The chemical problem on SdhE, a bacterial FAD assembly factor, is a surface that mixes greasy and charged side chains. A nanobody has to cover hydrocarbon without stranding polar groups away from water. Every structure and binding effect here is computed; none is measured.

Target sequence: MTTEAELNRLKWQCRRGMLELDLFLQNFLEGSYNKLPQKDQGLFAELLSNTDQDLYAWLTGQEEPSNEAFKRMVKLIRQQPKTIF

Starting nanobody: EVQLVESGGGLVQPGGSLRLSCTTSTSLSSILLPGWYRQAPGKQRELVASIINERRITYADSMKGRFTISRDNARNTVFLEMNNLTTEDTAVYYCNALLYTGNKLWQSYWGQGTQVTVSS

Predicted structure:
Amino acid sequence: MTTEAELNRLKWQCRRGMLELDLFLQNFLEGSYNKLPQKDQGLFAELLSNTDQDLYAWLTGQEEPSNEAFKRMVKLIRQQPKTIF
Amino acid sequence: EVQLVESGGGLVQPGGSLRLSCTTSTSLSSILLPGWYRQAPGKQRELVASIINERRITYADSMKGRFTISRDNARNTVFLEMNNLTTEDTAVYYCNALLYTGNKLWQSYWGQGTQVTVSS
């Protein structure tokens, strides 16, 4: 269950200062996060603790994470429809 | 595959100006987030400027007021006008584009880069 304080913290954590990251992460938080099972909501929050460099490489398709749970979460974020932009 | 070709780099004195061009192999209307990044020796690649949805422009804070990004859809070209250059602007400048692929996954593509050197 995500409190308002936790959601505000996540909003802040989704601002990475790289255009592609901010768009992918903020759109996912706004449009998809609430629909995730609680376990996957935790996984998304954990993903945000990775470096900007890792997240950028993963979300733009340059590399895959070695962690299988992160692979799955990254794929969900990358599959967002064309209209998110 | 999308191919991006940068040009316009070179040697310039401090206070000088350069105009970089990035020509794409596909229509700019098919590409989202065409933009410019740079990488100085020993540093990580950083955003310089990006232009989305024709009118949404983002600049890194340190480039505001000195650099201008624009695009010419008829020529499939994105431009970066750089003014009042300093030695800290010395870097390889890369063109970048983001495309929603046929596999329904967002993918970025990079050019080979063009060297900009600011030295007296």

Numbering runs sequentially along each chain, with no antibody scheme. Residues are the binder's unless labelled as the target's. Each step mutates the incumbent, the best design so far. The starting design has no reliable modelled pose, so its contacts are unknown.

## Step 1: Q107Y

According to the structural model, Q107Y in CDR3 decreases binding. A flexible amide becomes a bulky phenol, but neither version settles on the target, so contacts cannot explain the loss.

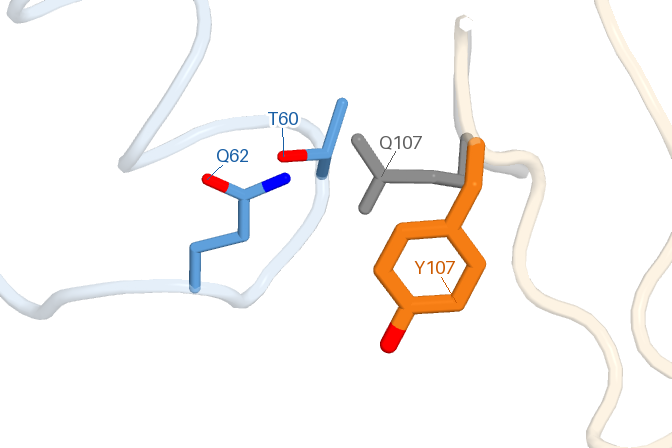
Q107Y near target T60 and Q62, with the old binder laid onto the new pose (old side chain gray, new orange, target blue). The close-ups each come from a single predicted structure, whose polar contacts are dashed; the discussion ignores those that don't recur across predictions.

## Step 2: L32F, L98G, K104N

After L32F in CDR1 plus L98G and K104N in CDR3, the binder is predicted to hold on more loosely than the incumbent. The set adds a ring, deletes a hydrophobic side chain and removes a charge. The pose stays uncertain, and the effects cannot be separated.

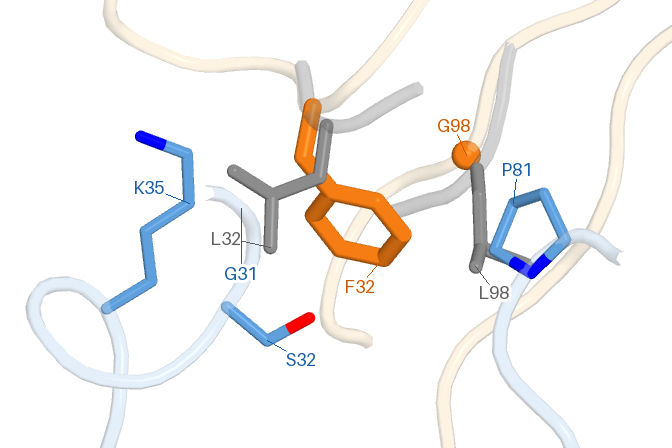
L32F and L98G with target G31, S32, K35 and P81, the old binder laid onto the new pose.

## Step 3: L105G

For L105G in CDR3, the computed result is a loss in binding. Glycine gives up hydrophobic surface and loosens the backbone; either could matter, but there is no dependable pose to check.

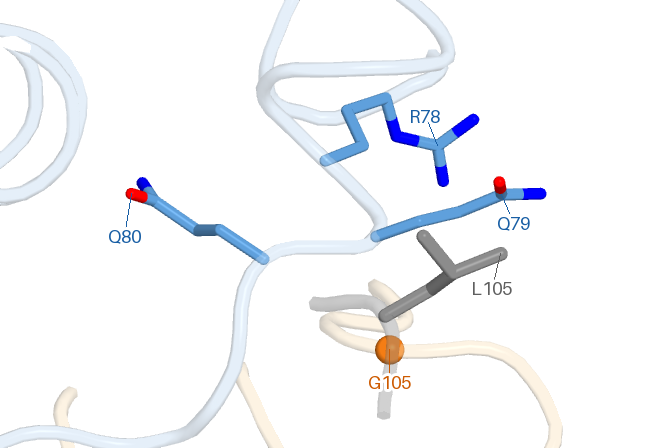
L105G near target R78, Q79 and Q80, the old binder laid onto the new pose.

## Step 4: L32F, L33Q, T58L

What L32F and L33Q in CDR1 produce, together with T58L in CDR2, is weaker predicted binding. Position 32 gets bulkier, 33 turns polar and 58 turns greasy. With the placement still unresolved, none can be singled out.

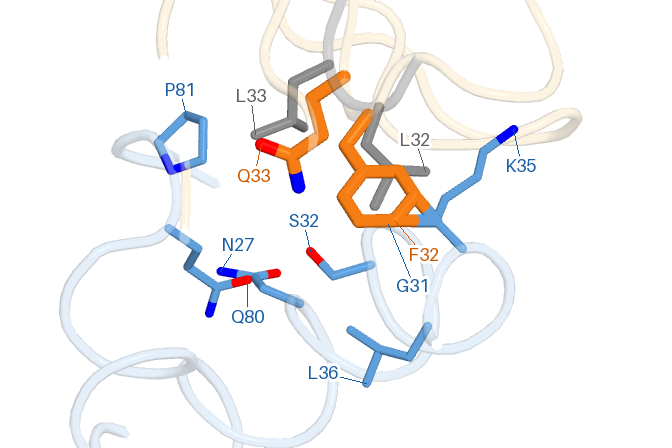
L33Q and L32F with target N27, G31, S32 and K35, the old binder laid onto the new pose.

## Step 5: N96L

The model suggests that N96L, at the base of CDR3, leaves affinity lower than before. Leucine is similar in size to asparagine but cannot hydrogen bond through its side chain. No trustworthy pose shows whether that is the cause.

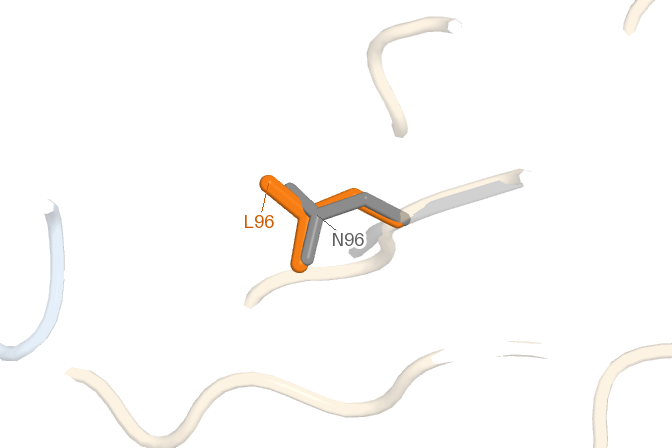
N96L, the old binder laid onto the new pose, with no target residue close enough to draw.

## Step 6: L32F

L32F alone vs. the incumbent: weaker, as modelled. The aromatic ring is therefore unfavorable by itself in this background, although the undefined complex gives no reason.

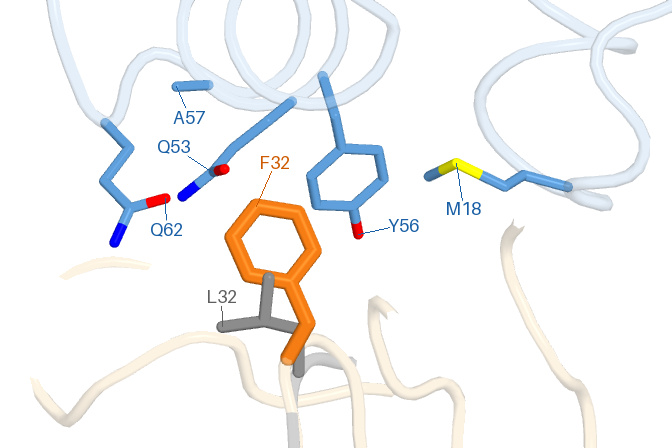
L32F with target M18, Q53, Y56 and A57, the old binder laid onto the new pose.

## Step 7: W106L

In the model, W106L in CDR3 decreases binding. Leucine keeps the greasiness but loses the broad indole face and its NH donor. Again, no contacts can be assigned.

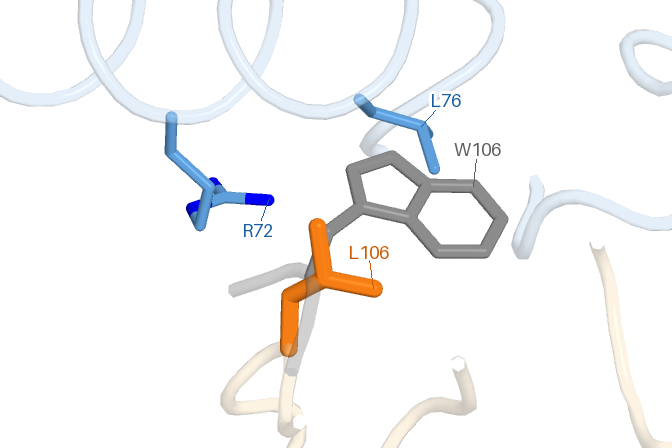
W106L near target R72 and L76, the old binder laid onto the new pose.

## Step 8: S50V

After S50V in CDR2, the expected grip is looser than the incumbent's. A small hydroxyl side chain becomes branched hydrocarbon, and the pose remains in doubt. The starting sequence is still the incumbent.

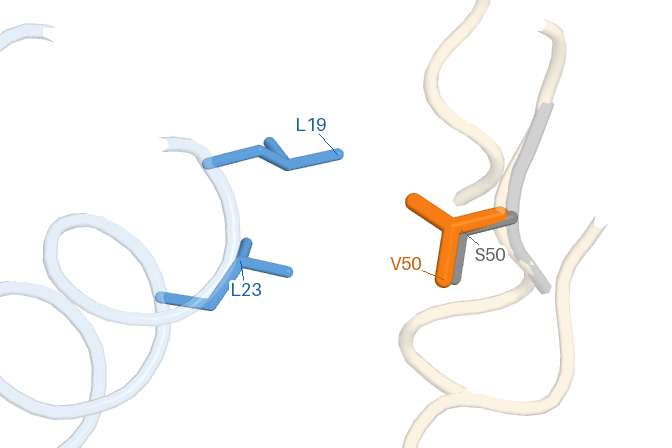
S50V near target L19 and L23, the old binder laid onto the new pose.

## Step 9: S108A

For S108A in CDR3, the predicted result is a gain in binding, and a defined pose appears. A108 packs against target T60, forms a backbone-to-backbone hydrogen bond with it, and bonds through its backbone to target Q62. Plausibly, a plain methyl suits this close approach because it has no hydroxyl to strip of water. S108A is carried forward.

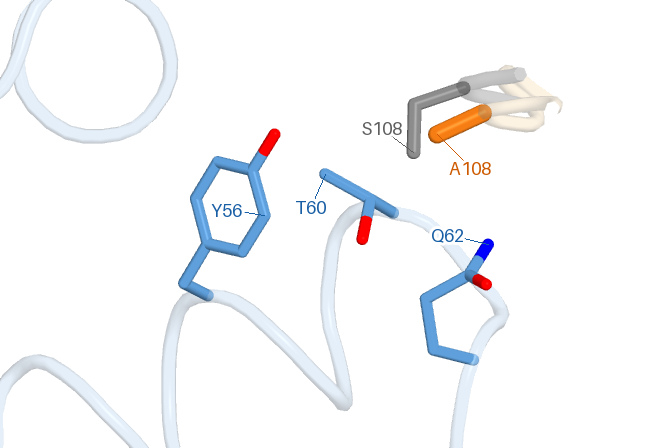
S108A with target Y56, T60 and Q62.

## Step 10: K104W

What K104W in CDR3 produces is much weaker computed binding. K104 only grazes target R78 and Q79, yet with tryptophan the defined pose disappears. Such light contact hardly explains the loss; perhaps the rigid ring disturbs the loop.

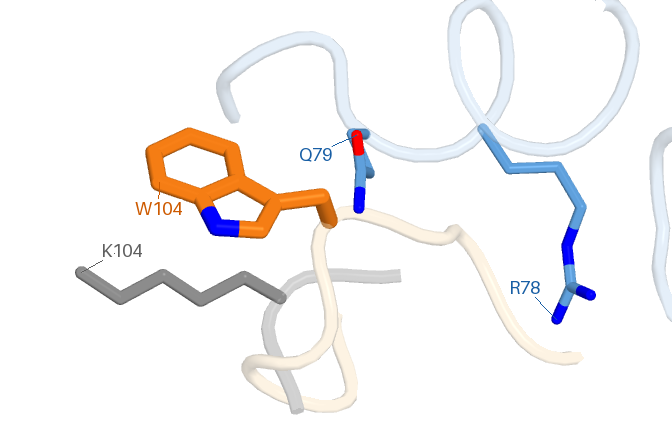
K104W near target R78 and Q79, the variant laid onto the earlier design's pose.

## Step 11: T58E

The model suggests that T58E in CDR2 leaves affinity about where it was. T58 brushes target L19, whereas E58 has no lasting contact. Meanwhile L33 trades target L19 for target F85, one hydrophobic partner for another, which may explain the tie. The incumbent stays.

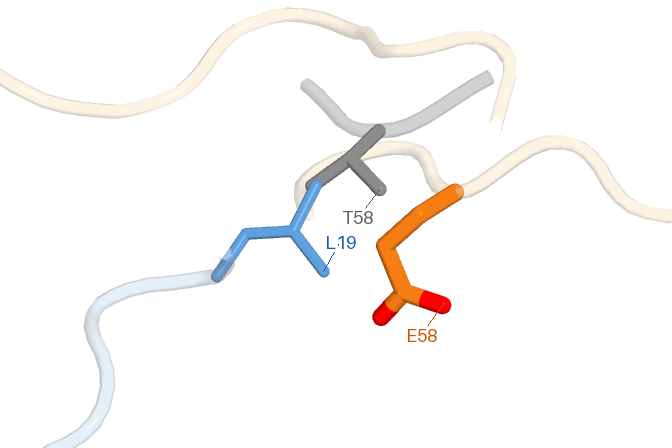
T58E near target L19.

## Step 12: Q107Y

Q107Y vs. the incumbent, which now carries S108A: predicted to be weaker. Q107 lies against target G61 and hydrogen bonds to target R78 and the backbone of target T60 and G61. With tyrosine, the pose becomes unreliable. In this background, the ring probably cannot reproduce the amide's bonding geometry.

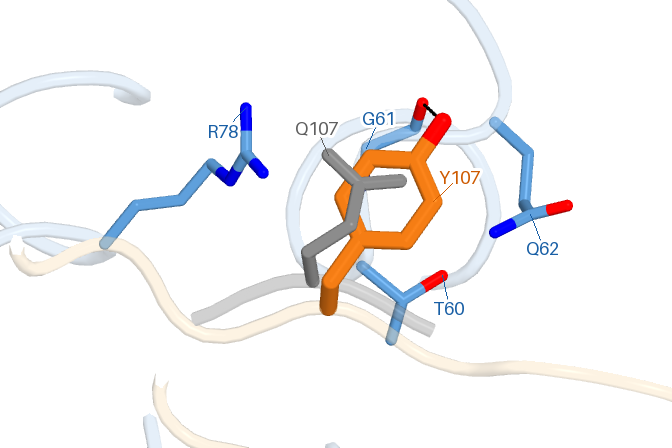
Q107Y with target T60, G61, Q62 and R78.

## Step 13: T58E, L99G, Y100L

According to the model, T58E combined with L99G and Y100L in CDR3 greatly increases binding. E58 now rests against target L19, presumably through its methylenes. Position 99 has no stable contact before or after, and L100 gives up the packing of Y100 on target K82.

Elsewhere, L32 moves from target F85 to target L23, and framework L47 reaches target L19. W106 loses both target F85 and its hydrogen bond to the backbone of target Q80. A smaller, more flexible CDR3 may let the binder settle onto the two leucines. T58E alone was neutral, so the gain seems to need at least one CDR3 mutation, but which is unknown. All three are kept.

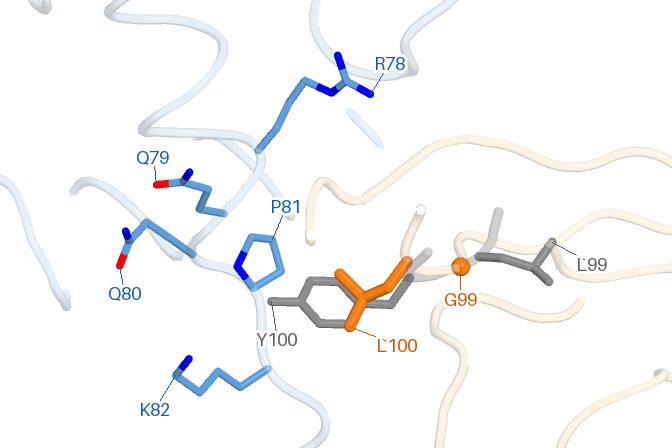
Y100L and L99G with target R78, Q79, Q80, P81 and K82.

## Step 14: L32I

After L32I in CDR1, the binder is predicted to hold on more tightly than the incumbent. L32 packs against target L23 and T83, while I32 lies against target K82 and F85. S29 gains a backbone hydrogen bond to target K82, and W106 recovers its contacts with target Q80 and F85.

Isoleucine has the same volume as leucine but branches nearer the backbone. Given the earlier loss with phenylalanine, shape probably matters more here than added bulk. L32I joins the incumbent.

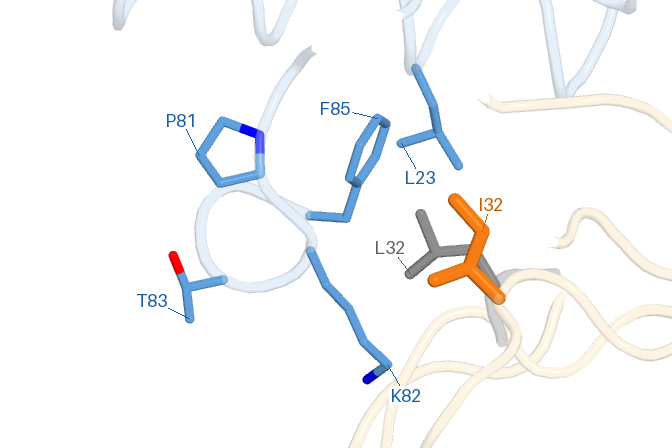
L32I with target L23, K82, T83 and F85.

## Step 15: P34N, I52L, Q107Y

For P34N in CDR1, I52L in CDR2 and Q107Y in CDR3, the computed result is a large loss in binding. N34 meets target E20, where proline had no regular partner. L52 keeps target L19 and adds target L23 and F85. Y107 lies on target G61, replacing the glutamine's faint contacts there.

E58 also gains a hydrogen bond to the backbone of target L19, N96 gains one to target Y56, and L98 reaches target F85, while L33 loses target L23. These mostly added contacts do not account for the drop. Losing proline's rigidity could contribute, but this variant cannot isolate it.

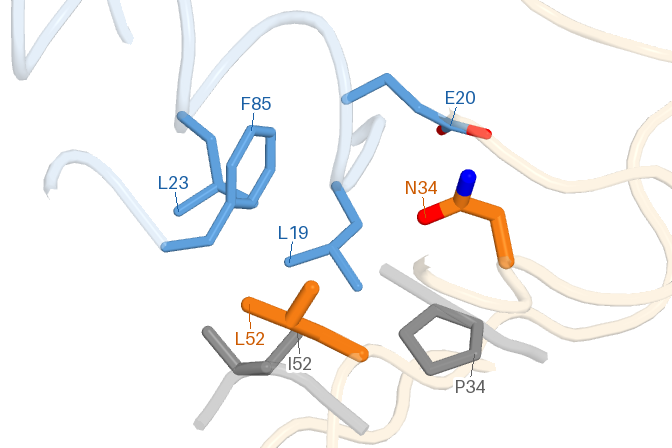
I52L and P34N with target L19, E20, L23 and F85.

## Step 16: L33V

What L33V in CDR1 produces is weaker modelled binding. L33 spans target L19, E20 and L23; the shorter valine reaches only the first two. S29 and I32 lose target K82, and N96 loses its hydrogen bond to target E20. New packing of framework Y37 on target M18 and Y56, and of E58 on target G17, apparently fails to compensate. Leucine's reach likely helps keep the binder in register.

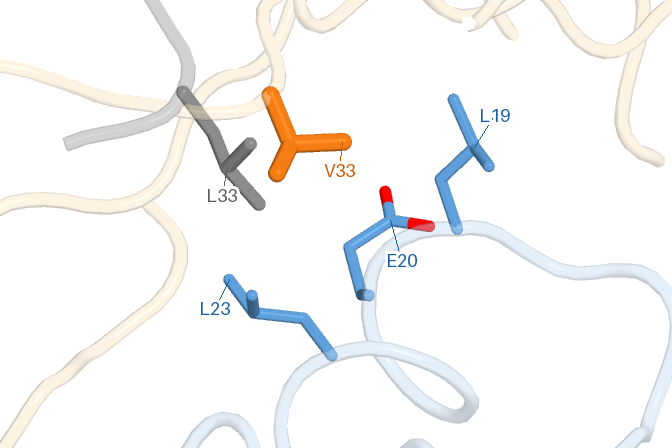
L33V with target L19, E20 and L23.

## Step 17: Q107Y

The model suggests that Q107Y alone leaves affinity lower than the incumbent's. Q107 here only skims target T60, G61 and R78. Y107 packs against target G61, and A108 gains a backbone hydrogen bond to target Q62. The contacts don't explain this loss, and the glutamine bonds of step 12 cannot be the whole reason tyrosine fares poorly.

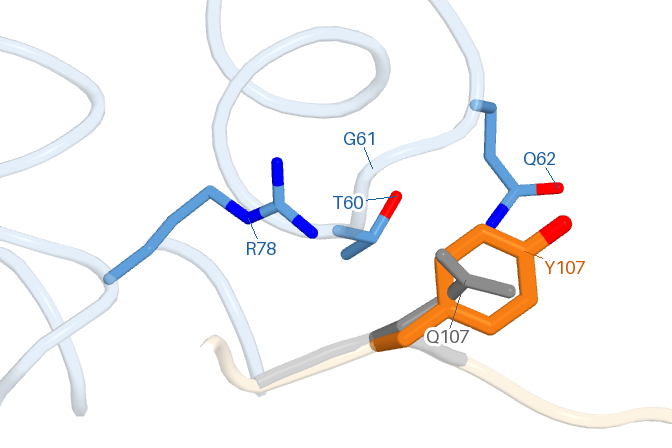
Q107Y with target T60, G61, Q62 and R78.

## What this target wants

The best design comes from step 14 and carries L32I, T58E, L99G, Y100L and S108A. It is predicted to bind far better than the start, with moderate confidence in its interface.

Final sequence: EVQLVESGGGLVQPGGSLRLSCTTSTSLSSIILPGWYRQAPGKQRELVASIINERRIEYADSMKGRFTISRDNARNTVFLEMNNLTTEDTAVYYCNALGLTGNKLWQAYWGQGTQVTVSS

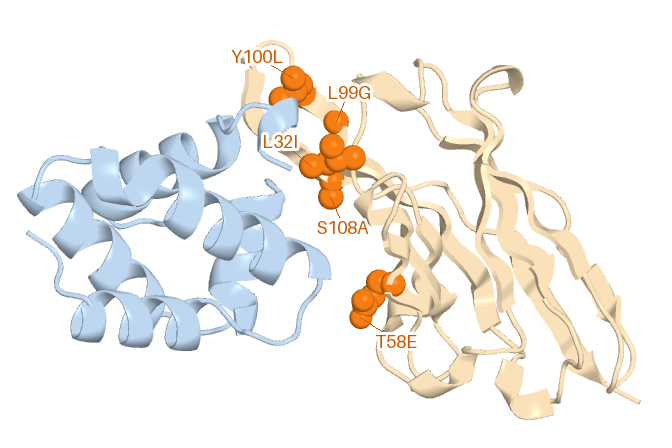
The final complex, target pale blue and binder pale orange, with side chains that differ from the start as orange spheres.

The predictions favor aliphatic cover for the target's helical leucines: L33, L47 and I52 on target L19, with L33 long enough to reach target L23. Target E20 takes hydrogen bonds from the neutral polar side chains of Y37 and N96. Isoleucine is preferred at 32, against target K82 and F85, while the S29 backbone bonds to target K82.

In CDR3, the predictions favor a large aromatic at 106. W106 packs against target F24, K82 and F85 and hydrogen bonds to target R78 and the backbone of target Q80. L98 covers target F24, L105 lies along target R78 and Q79, and a small nonpolar A108 pairs backbones with target T60. Glycine at 99 and leucine at 100 are supported only together with E58.

The predictions argue against tyrosine at 107, tryptophan at 104 and valine at 33. L32F, S50V, N96L, L105G and W106L also lose, though only in a background without a reliable pose. Extra contacts alone are a poor guide here: the predictions favor side chains that let CDR1 and CDR3 sit on the target together.